# Nanobody substitutions against a ubiquitin Mut7-C domain-containing protein

The target was a ubiquitin Mut7-C domain-containing protein from Eubacteriales, or possibly one domain of it.

Target sequence: MKITIRFYGPLDKYGSQLGLYQQEIKSDFTLAQLVEQLGVPYSSLGLVVVNSVKRDVGYRLEENDEVKFFPIIAGG

Starting nanobody, numbered sequentially along the chain: QLQLVESGGGLVQAGGSMRLSCAASRNIRIYTMGWHRQAPGKQRELVAKINLYGTIYADSVKGRFTISRDNTKNTVYLQMNSLKVEDTAVYYCAASNALSDDLYWGQGTQVTVSS

Predicted complex (target, then binder):
């Protein structure tokens, strides 16, 4: 499975700003598993947008999904 | 504190192979372990990650690089085959997980691919 991942703000230390990645193992891979596979702290993760739609961690990833990770916005 | 030490880098001809190792000072089972690289004048980029759910690879290295780990030795490996000049970079080992804000880096090991 190939997906595009973008990390916003301070989350860019967990991956490339814009990259294509391949999942080696499973056709049934959730957003929660991706977050944990990337090692992105839940405490730093504000929201995740897939193809312009906000998704919760139960979302099942699909080929060519564009996944954007946004940090928690402190103070407002 | 988790300490990470990379080794195995050096000079290699294009088309060649090289294996990097990352030794951890503590058990790595709970971490997502990864390799990142930074070429001169470029931003650091993710190469590969591994945890209990499996592996992920940057598209530019898929089919040529393989990340693996040995939890009994607290060691992560990057097998690099079919090396290209554009693979020239400092390679960094990293560790993190979704349940903490801790992010650990090694000091890096230089990989230079000559034509």
């Amino acid at each position: 499975m190939k997906i595009t991942i973008r990390f916003y703000g301070p989350l860019d230390k967990y991956g490339s700003q814009l990259g294509l990645y391949q999942q080696e193992i499973k056709s049934d891979f959730t957003l929660a598993q991706l977050v944990e596979q990337l090692g992105v702290p839940y405490s730093s993760l504000g929201l995740v947008v897939v193809n312009s739609v906000k998704r919760d961690v139960g979302y099942r990833l699909e080929e060519n999904d564009e996944v954007k990770f946004f940090p928690i916005i402190a103070g407002g | 504190q988790l300490q990470l030490v990379e080794s195995g880098g050096g000079l290699v001809q294009a088309g060649g192979s090289m294996r990097l190792s990352c030794a951890a000072s503590r058990n790595i089972r709970i971490y997502t372990m990864g390799w990142h690289r930074q070429a001169p004048g470029k931003q650091r980029e993710l190469v590969a990650k591994i945890n209990l759910y499996g592996t992920i690879y940057a598209d530019s290295v898929k089919g040529r690089f393989t990340i693996s780990r040995d939890n009994t030795k607290n060691t992560v490996y990057l097998q690099m085959n079919s090396l290209k000049v554009e693979d020239t970079a400092v390679y960094y080992c990293a560790a993190s997980n979704a349940l903490s804000d801790d992010l650990y880096w090694g000091q890096g090991t230089q990989v230079t691919v000559s034509s």

All structures and binding effects described here were inferred by computation, not observed in experiments.

## 1. Position 99

The substitution L to Y at position 99, in the binder's CDR3, ranked far lower than the starting design, which remained the parent (the best design so far). L99 had rested against target Y42, but the variant could not be placed on the target with confidence. Tyrosine is larger and more polar than leucine, yet it can pack well against another ring, so the old contact did not explain the loss.

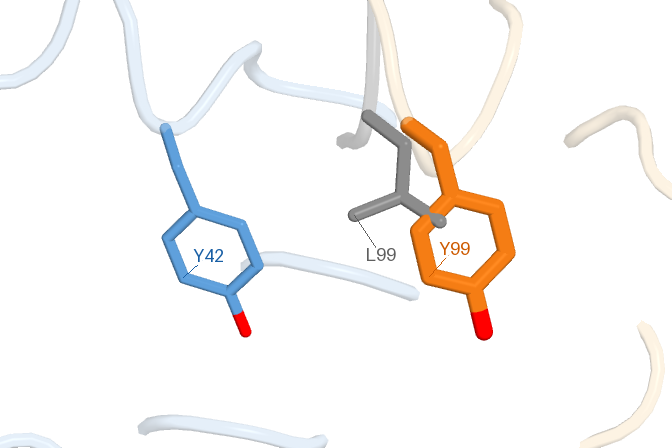
L to Y at position 99 overlaid on the parent's pose, with the old side chain gray, the new one orange and target Y42 blue. Throughout, dashed lines are the polar contacts of just the one model drawn; some don't hold up in repeat predictions, and the text doesn't count them.

## 2. Position 100

S to L at position 100, also in CDR3, was predicted to be strongly deleterious and was not kept. S100 had only grazed target P41, and the new design had no reliable pose. So light a contact offered little explanation for so large an effect.

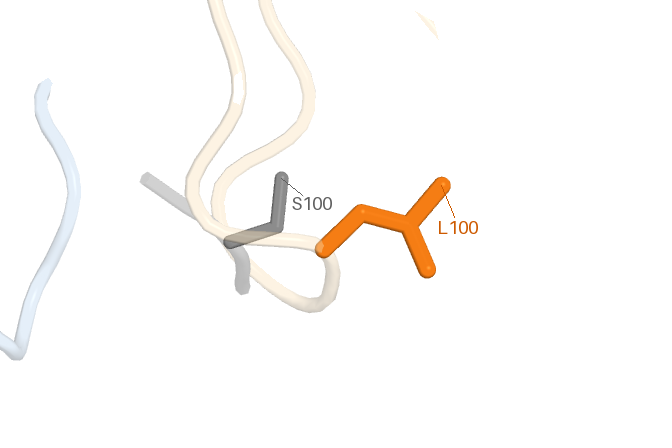
S to L at position 100 on the parent's pose, with no target residue near enough to draw.

## 3. Position 56

Predicted binding was greatly reduced by I to D at position 56 in CDR2, and the parent stood. I56 had packed against target Y21, Q37 and L38, whereas the variant's placement was uncertain. Aspartate probably suited this largely nonpolar patch poorly, since it offers less hydrophobic surface and its charge is costly to remove from water.

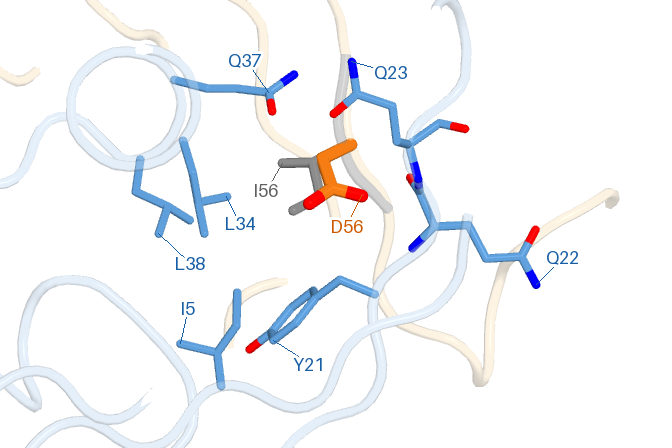
I to D at position 56 on the parent's pose, among target residues including Y21, Q23, Q37 and L38.

## 4. Positions 53 and 54

This design combined Y to V at position 53 with G to L at position 54, both in CDR2, and ranked far lower than the parent. Y53 had lain against target F29, Q33 and E36 and hydrogen-bonded to E36, while the G54 backbone had bonded to target Q37. No dependable pose emerged. Valine lacks tyrosine's reach and hydroxyl, and leucine may have crowded the backbone's close approach, but their effects could not be separated. Neither was kept.

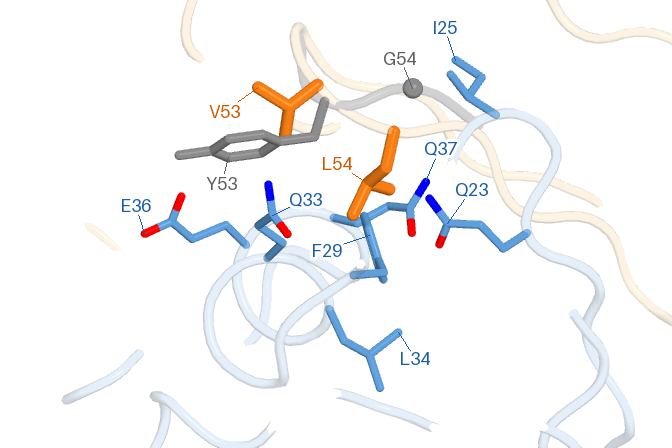
Y to V at position 53 and G to L at position 54 on the parent's pose, near target F29, Q33, E36 and Q37.

## 5. Positions 50, 99 and 100

I to L at position 50 in CDR2, L to Y at position 99 and S to L at position 100 together reduced predicted binding and were dropped. I50 had made no steady target contact, L99 had met target Y42, and S100 had brushed target P41. The variant could not be reliably positioned. Its loss was smaller than with either CDR3 substitution alone, which the contacts did not explain, so the effects were not simply those of designs 1 and 2 added together.

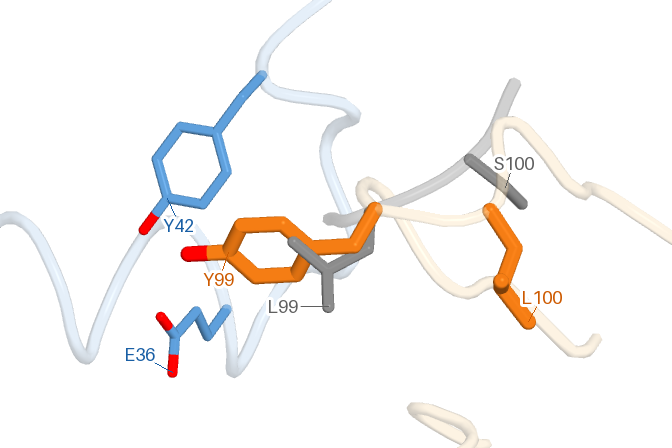
L to Y at position 99 and S to L at position 100 on the parent's pose, with target E36 and Y42.

## 6. Position 96

S to T at position 96 in CDR3 was predicted to be damaging, so serine stayed. S96 had hydrogen-bonded to the backbone of target G39, and the variant gave no trustworthy pose. Threonine keeps the hydroxyl but adds a methyl group beside it, which may have been hard to accommodate so near the target's main chain.

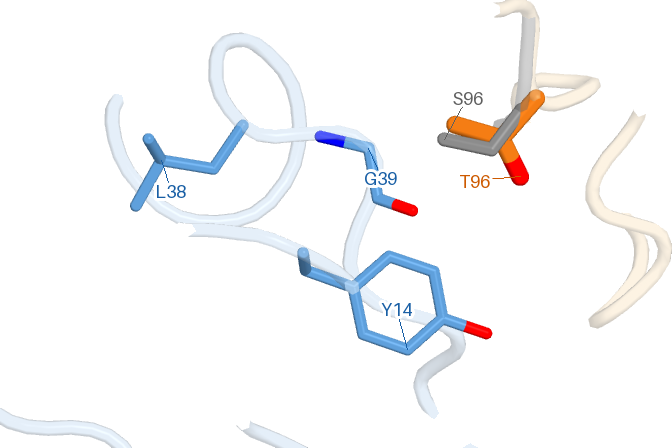
S to T at position 96 on the parent's pose, beside target Y14, L38 and G39.

## 7. Positions 97 and 98

With N to Y at position 97 and A to V at position 98, both in CDR3, the design ranked lower and was set aside. N97 had only skimmed target G39, V40 and P41. A98 had nestled against target V35, E36 and Y42, sharing a backbone-to-backbone hydrogen bond with Y42. The new arrangement was unresolved. Added bulk may have held the backbones apart, though either substitution could have been responsible.

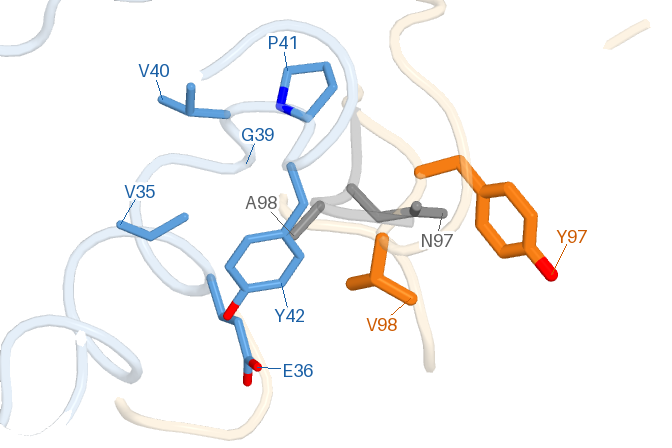
N to Y at position 97 and A to V at position 98 on the parent's pose, with target V35, E36 and G39 through Y42.

## 8. Position 58

A to I at position 58, at the end of CDR2, was predicted to be deleterious and was not carried forward. A58 had touched target Y21, and the variant had no well-defined pose. A larger hydrophobic side chain helps only where there is space, and branched isoleucine may have found too little.

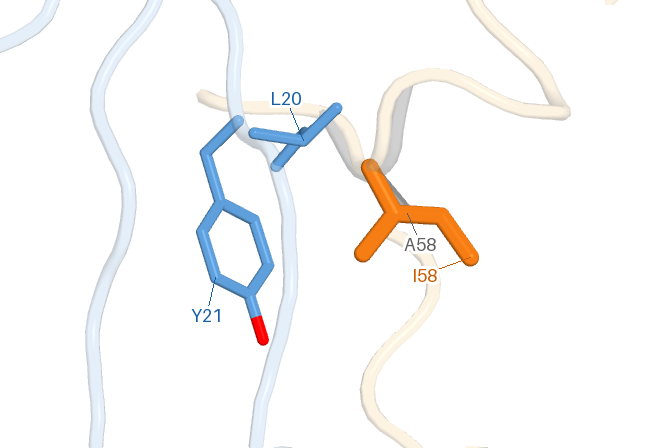
A to I at position 58 on the parent's pose, next to target L20 and Y21.

## 9. Positions 50, 52 and 99

I to L at position 50 and L to K at position 52 in CDR2, with L to F at position 99 in CDR3, improved predicted binding. This design became the parent.

Position 50 still made no steady target contact. L52 had made none either, whereas K52 lightly touched target E36, bringing opposite charges near each other. F99 kept the contact with target Y42 and also reached E36. The broader ring and the added charge were both plausible contributors, but neither was tested alone.

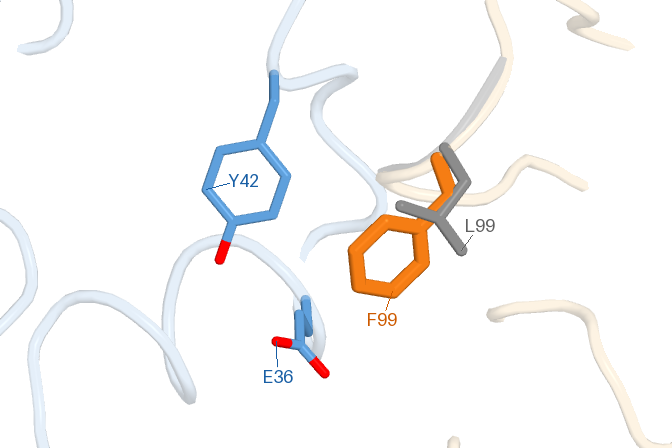
L to F at position 99, with target E36 and Y42.

## 10. Position 96

S to P at position 96 ranked far lower than the new parent, which was retained. S96 had contacted target Y14 and hydrogen-bonded to the target's G39 backbone, while the proline variant could not be confidently placed. Proline removes the hydroxyl and restricts the loop's backbone. Together with design 6, this suggested that the site favored a small, unbranched hydrogen-bonding side chain.

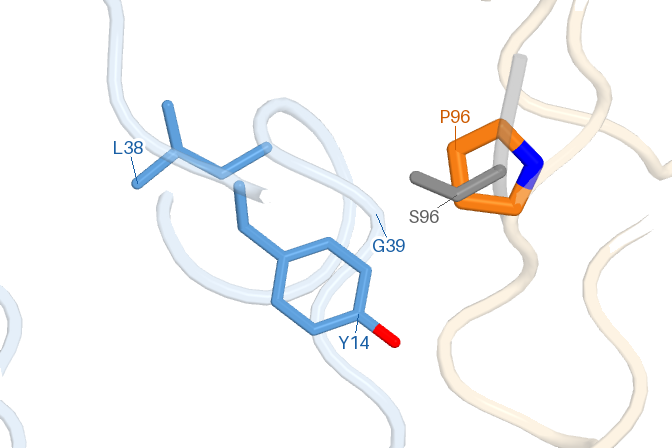
S to P at position 96, with target Y14, L38 and G39.

## 11. Positions 49 and 55

K to N at position 49 and T to S at position 55, both in CDR2, were predicted to be strongly beneficial as a pair, and both entered the parent.

K49 had hydrogen-bonded to the backbones of target Y14 and L38 and leaned on L38. N49 bonded to the backbone of target Q37 instead. T55 had faintly contacted target Q23 and Q37, and S55 kept only the faint contact with Q37. A short, neutral amide may have satisfied the target backbone without the cost of partly burying lysine's charge, although the gain could not be assigned to either substitution.

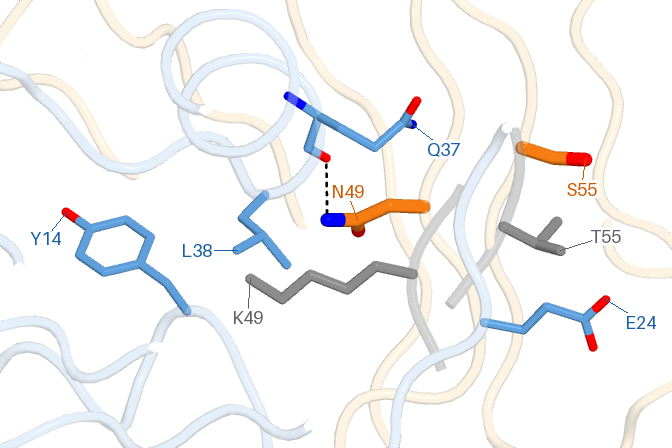
K to N at position 49 and T to S at position 55, with target Y14, E24, Q37 and L38.

## 12. Position 99

F to Y at position 99 left predicted binding essentially unchanged, and the parent kept F99. Y99 preserved the packing against target E36 and Y42 and added a hydrogen bond to E36. Elsewhere, a salt bridge between binder D59 and target K2 was lost.

A new hydrogen bond need not bring a net gain, since its partners give up bonds to water. Tyrosine was tolerated here despite its poor result in design 1, so its effect apparently depended on the rest of the binder.

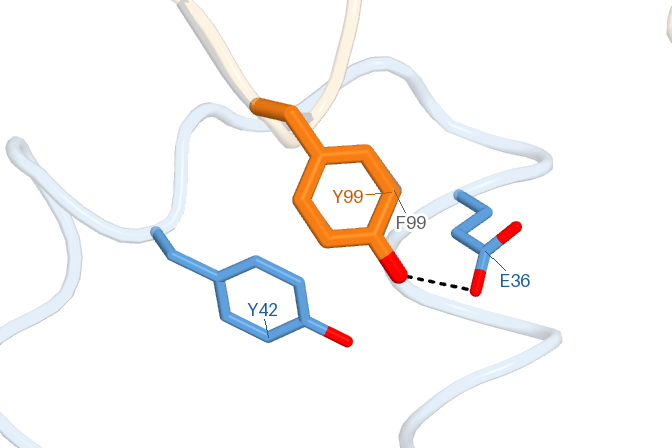
F to Y at position 99, beside target E36 and Y42.

## 13. Positions 54 and 98

Pairing G to E at position 54 with A to V at position 98 was predicted to be severely damaging, and neither was adopted. Both original residues had made backbone hydrogen bonds, G54 to target Q37 and A98 to target Y42, and A98 had also fitted against E36 and Y42. No reliable complex was obtained. Either larger side chain may have obstructed these close approaches, and glutamate may also have been repelled by target E36.

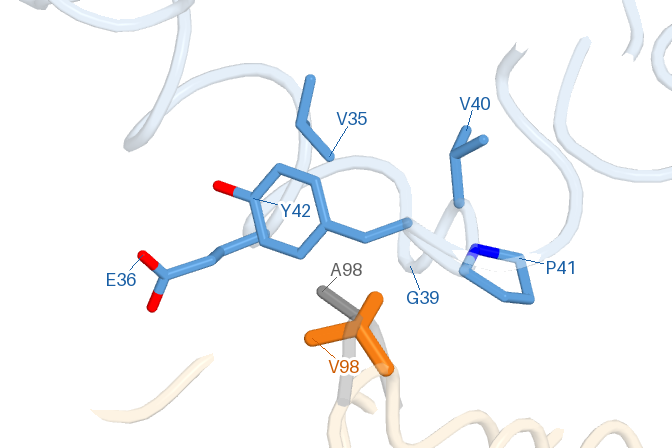
A to V at position 98 on the parent's pose, with target V35, E36 and G39 through Y42.

## 14. Positions 32, 96 and 98

The design carrying T to V at position 32 in CDR1, S to P at position 96 and A to P at position 98 ranked far lower and was discarded. T32, S96 and A98 had hydrogen-bonded to the target backbone at E36, G39 and Y42, respectively. The variant's pose was uncertain. The first two substitutions removed hydroxyls, and the third removed a backbone NH, so each could have broken a bond. Proline at 96 had already been deleterious alone, leaving the cost of the others unknown.

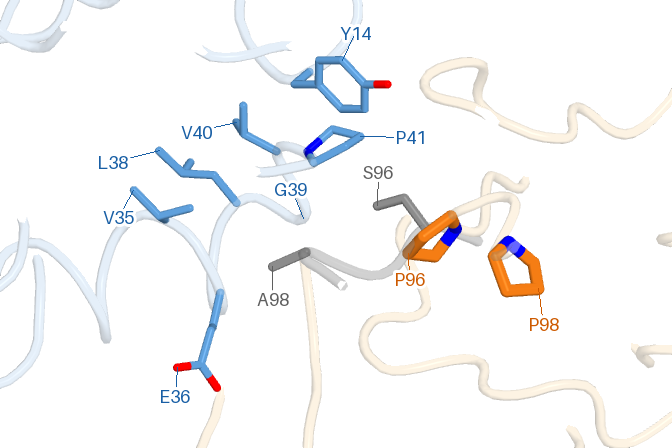
S to P at position 96 and A to P at position 98 on the parent's pose, near target residues including Y14, E36, G39 and P41.

## 15. Positions 51, 55 and 101

N to Q at position 51 and S to L at position 55 in CDR2, with D to L at position 101 in CDR3, sharply reduced predicted binding. The parent stood.

N51 had hydrogen-bonded to the backbone of target E36 and had both bonded to and rested against target Q37. S55 had brushed Q37, and D101 had hydrogen-bonded to target S43. The variant lacked a credible pose. Glutamine's extra length may have misplaced the amide, and leucine's side chain could not replace the bond to S43, but no single cause was isolated.

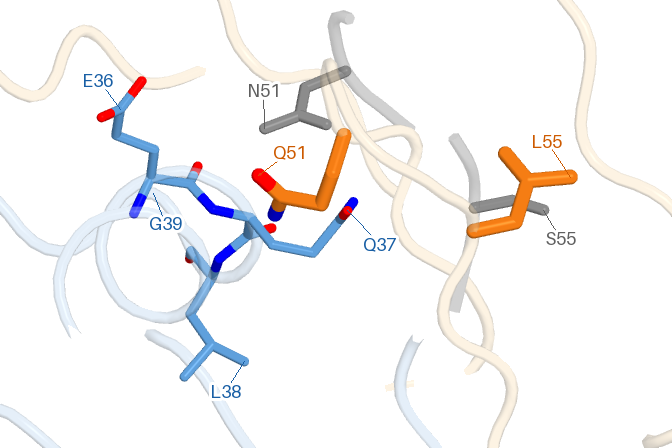
N to Q at position 51 and S to L at position 55 on the parent's pose, with target E36 through G39.

## 16. Positions 57 and 103

Y to N at position 57 in CDR2 and L to F at position 103 in CDR3 were together predicted to be deleterious and were not kept. N57 retained the backbone hydrogen bond to target Q23, and F103 lay against target K13 and Y14 as leucine had. These local contacts did not explain the decline. The salt bridge from binder D59 to target K2 disappeared, but it had also done so in the neutral design 12.

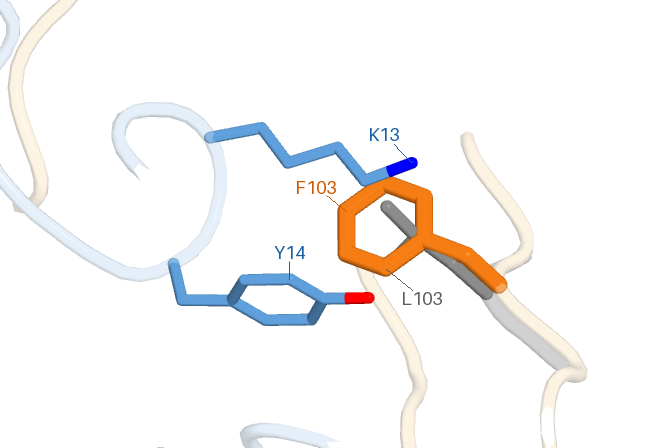
L to F at position 103, with target K13 and Y14.

## 17. Position 100

S to L at position 100 was predicted to be advantageous in this background, and the design became the parent. S100 had grazed target P41 and S43, and L100 grazed only P41.

The larger changes lay in the binder's framework. Q43 shifted from target Q17 to L18, and the L46 backbone gained hydrogen bonds to target S16 and the backbone of target G15. Binder R44 lost its backbone bond to Q17, and binder D59 lost its salt bridge to K2. Leucine may have acted indirectly, through loop shape or the seating of the binder. Such dependence on context would fit its opposite outcome in design 2.

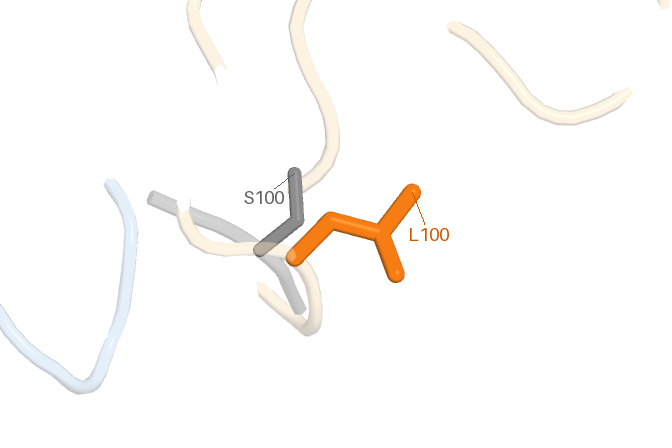
S to L at position 100, with no target residue close enough to show.

## 18. Position 49

Predicted binding was greatly reduced by N to Y at position 49, so asparagine stayed. N49 had hydrogen-bonded to the backbones of target Q37 and L38, and the variant could not be placed reliably. A bulky, rigid ring probably could not fit there while reproducing the short amide's bonds.

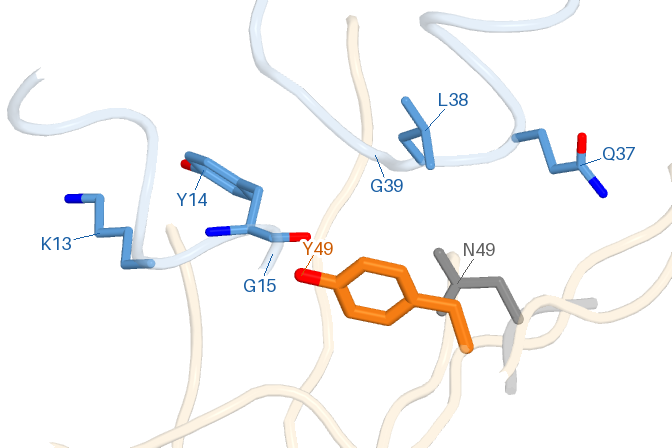
N to Y at position 49 on the parent's pose, with target K13 through G15 and Q37 through G39.

## 19. Positions 54, 56 and 101

G to A at position 54, I to F at position 56 and D to E at position 101 gave a design that ranked far lower, and the parent was retained. The G54 backbone had bonded to target Q37, I56 had sat against target Q23, Q37 and L38, and D101 had bonded to target S43. No convincing pose was found. Each substitution enlarged its residue, so crowding or misaligned bonds were plausible, though the individual effects were unknown.

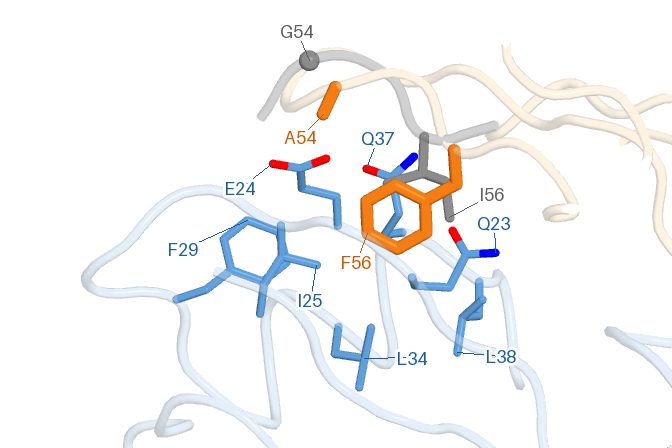
G to A at position 54 and I to F at position 56 on the parent's pose, near target residues including Q23, F29, Q37 and L38.

## What the predictions favored

Design 17 was the best overall, ranking far higher than the start and having a confidently predicted interface. It carried K to N at position 49, I to L at position 50, L to K at position 52, T to S at position 55, L to F at position 99 and S to L at position 100.

Final sequence: QLQLVESGGGLVQAGGSMRLSCAASRNIRIYTMGWHRQAPGKQRELVANLNKYGSIYADSVKGRFTISRDNTKNTVYLQMNSLKVEDTAVYYCAASNAFLDDLYWGQGTQVTVSS

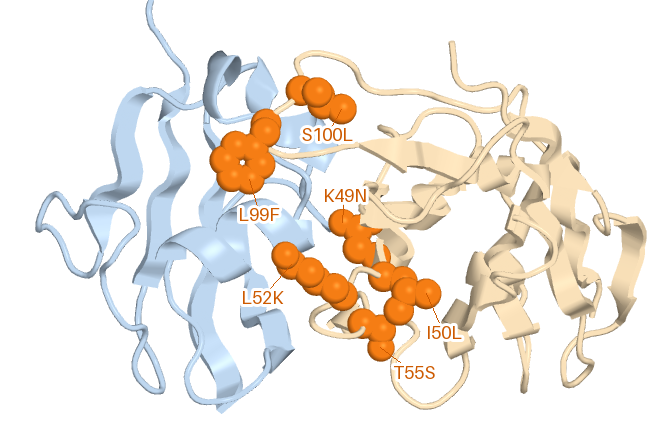
The whole final complex, with the target pale blue, the binder pale orange and the side chains that differ from the start as orange spheres.

The predictions favored a binder that met the target's backbone from E36 to G39, where a helix gave way to a loop, with short polar side chains. Binder T32, N49, N51 and S96 supplied these hydrogen bonds. Small residues were favored at positions 54 and 98, where the binder's own backbone bonded to target Q37 and Y42, although the evidence there came only from combined substitutions.

Hydrophobic and aromatic side chains surrounded this polar center. Binder Y53 covered target F29, Q33 and E36, I56 met target Q23, Q37 and L38, and L103 met target Y14. F99 lay against target Y42, where tyrosine served about equally in a later parent. At the edges, binder D101 bonded to target S43, binder K62 paired with target E24, and the backbones of binder L46 and Y57 added hydrogen bonds. Leucine at position 100 was favored only after other substitutions were in place.

The predictions disfavored aspartate at position 56, a large ring at 49, threonine or proline at 96, and isoleucine at 58. Every design that enlarged position 54 or 98 also ranked lower. Overall, they favored keeping bulk and buried charge away from the close backbone contacts and placing the larger nonpolar side chains around them.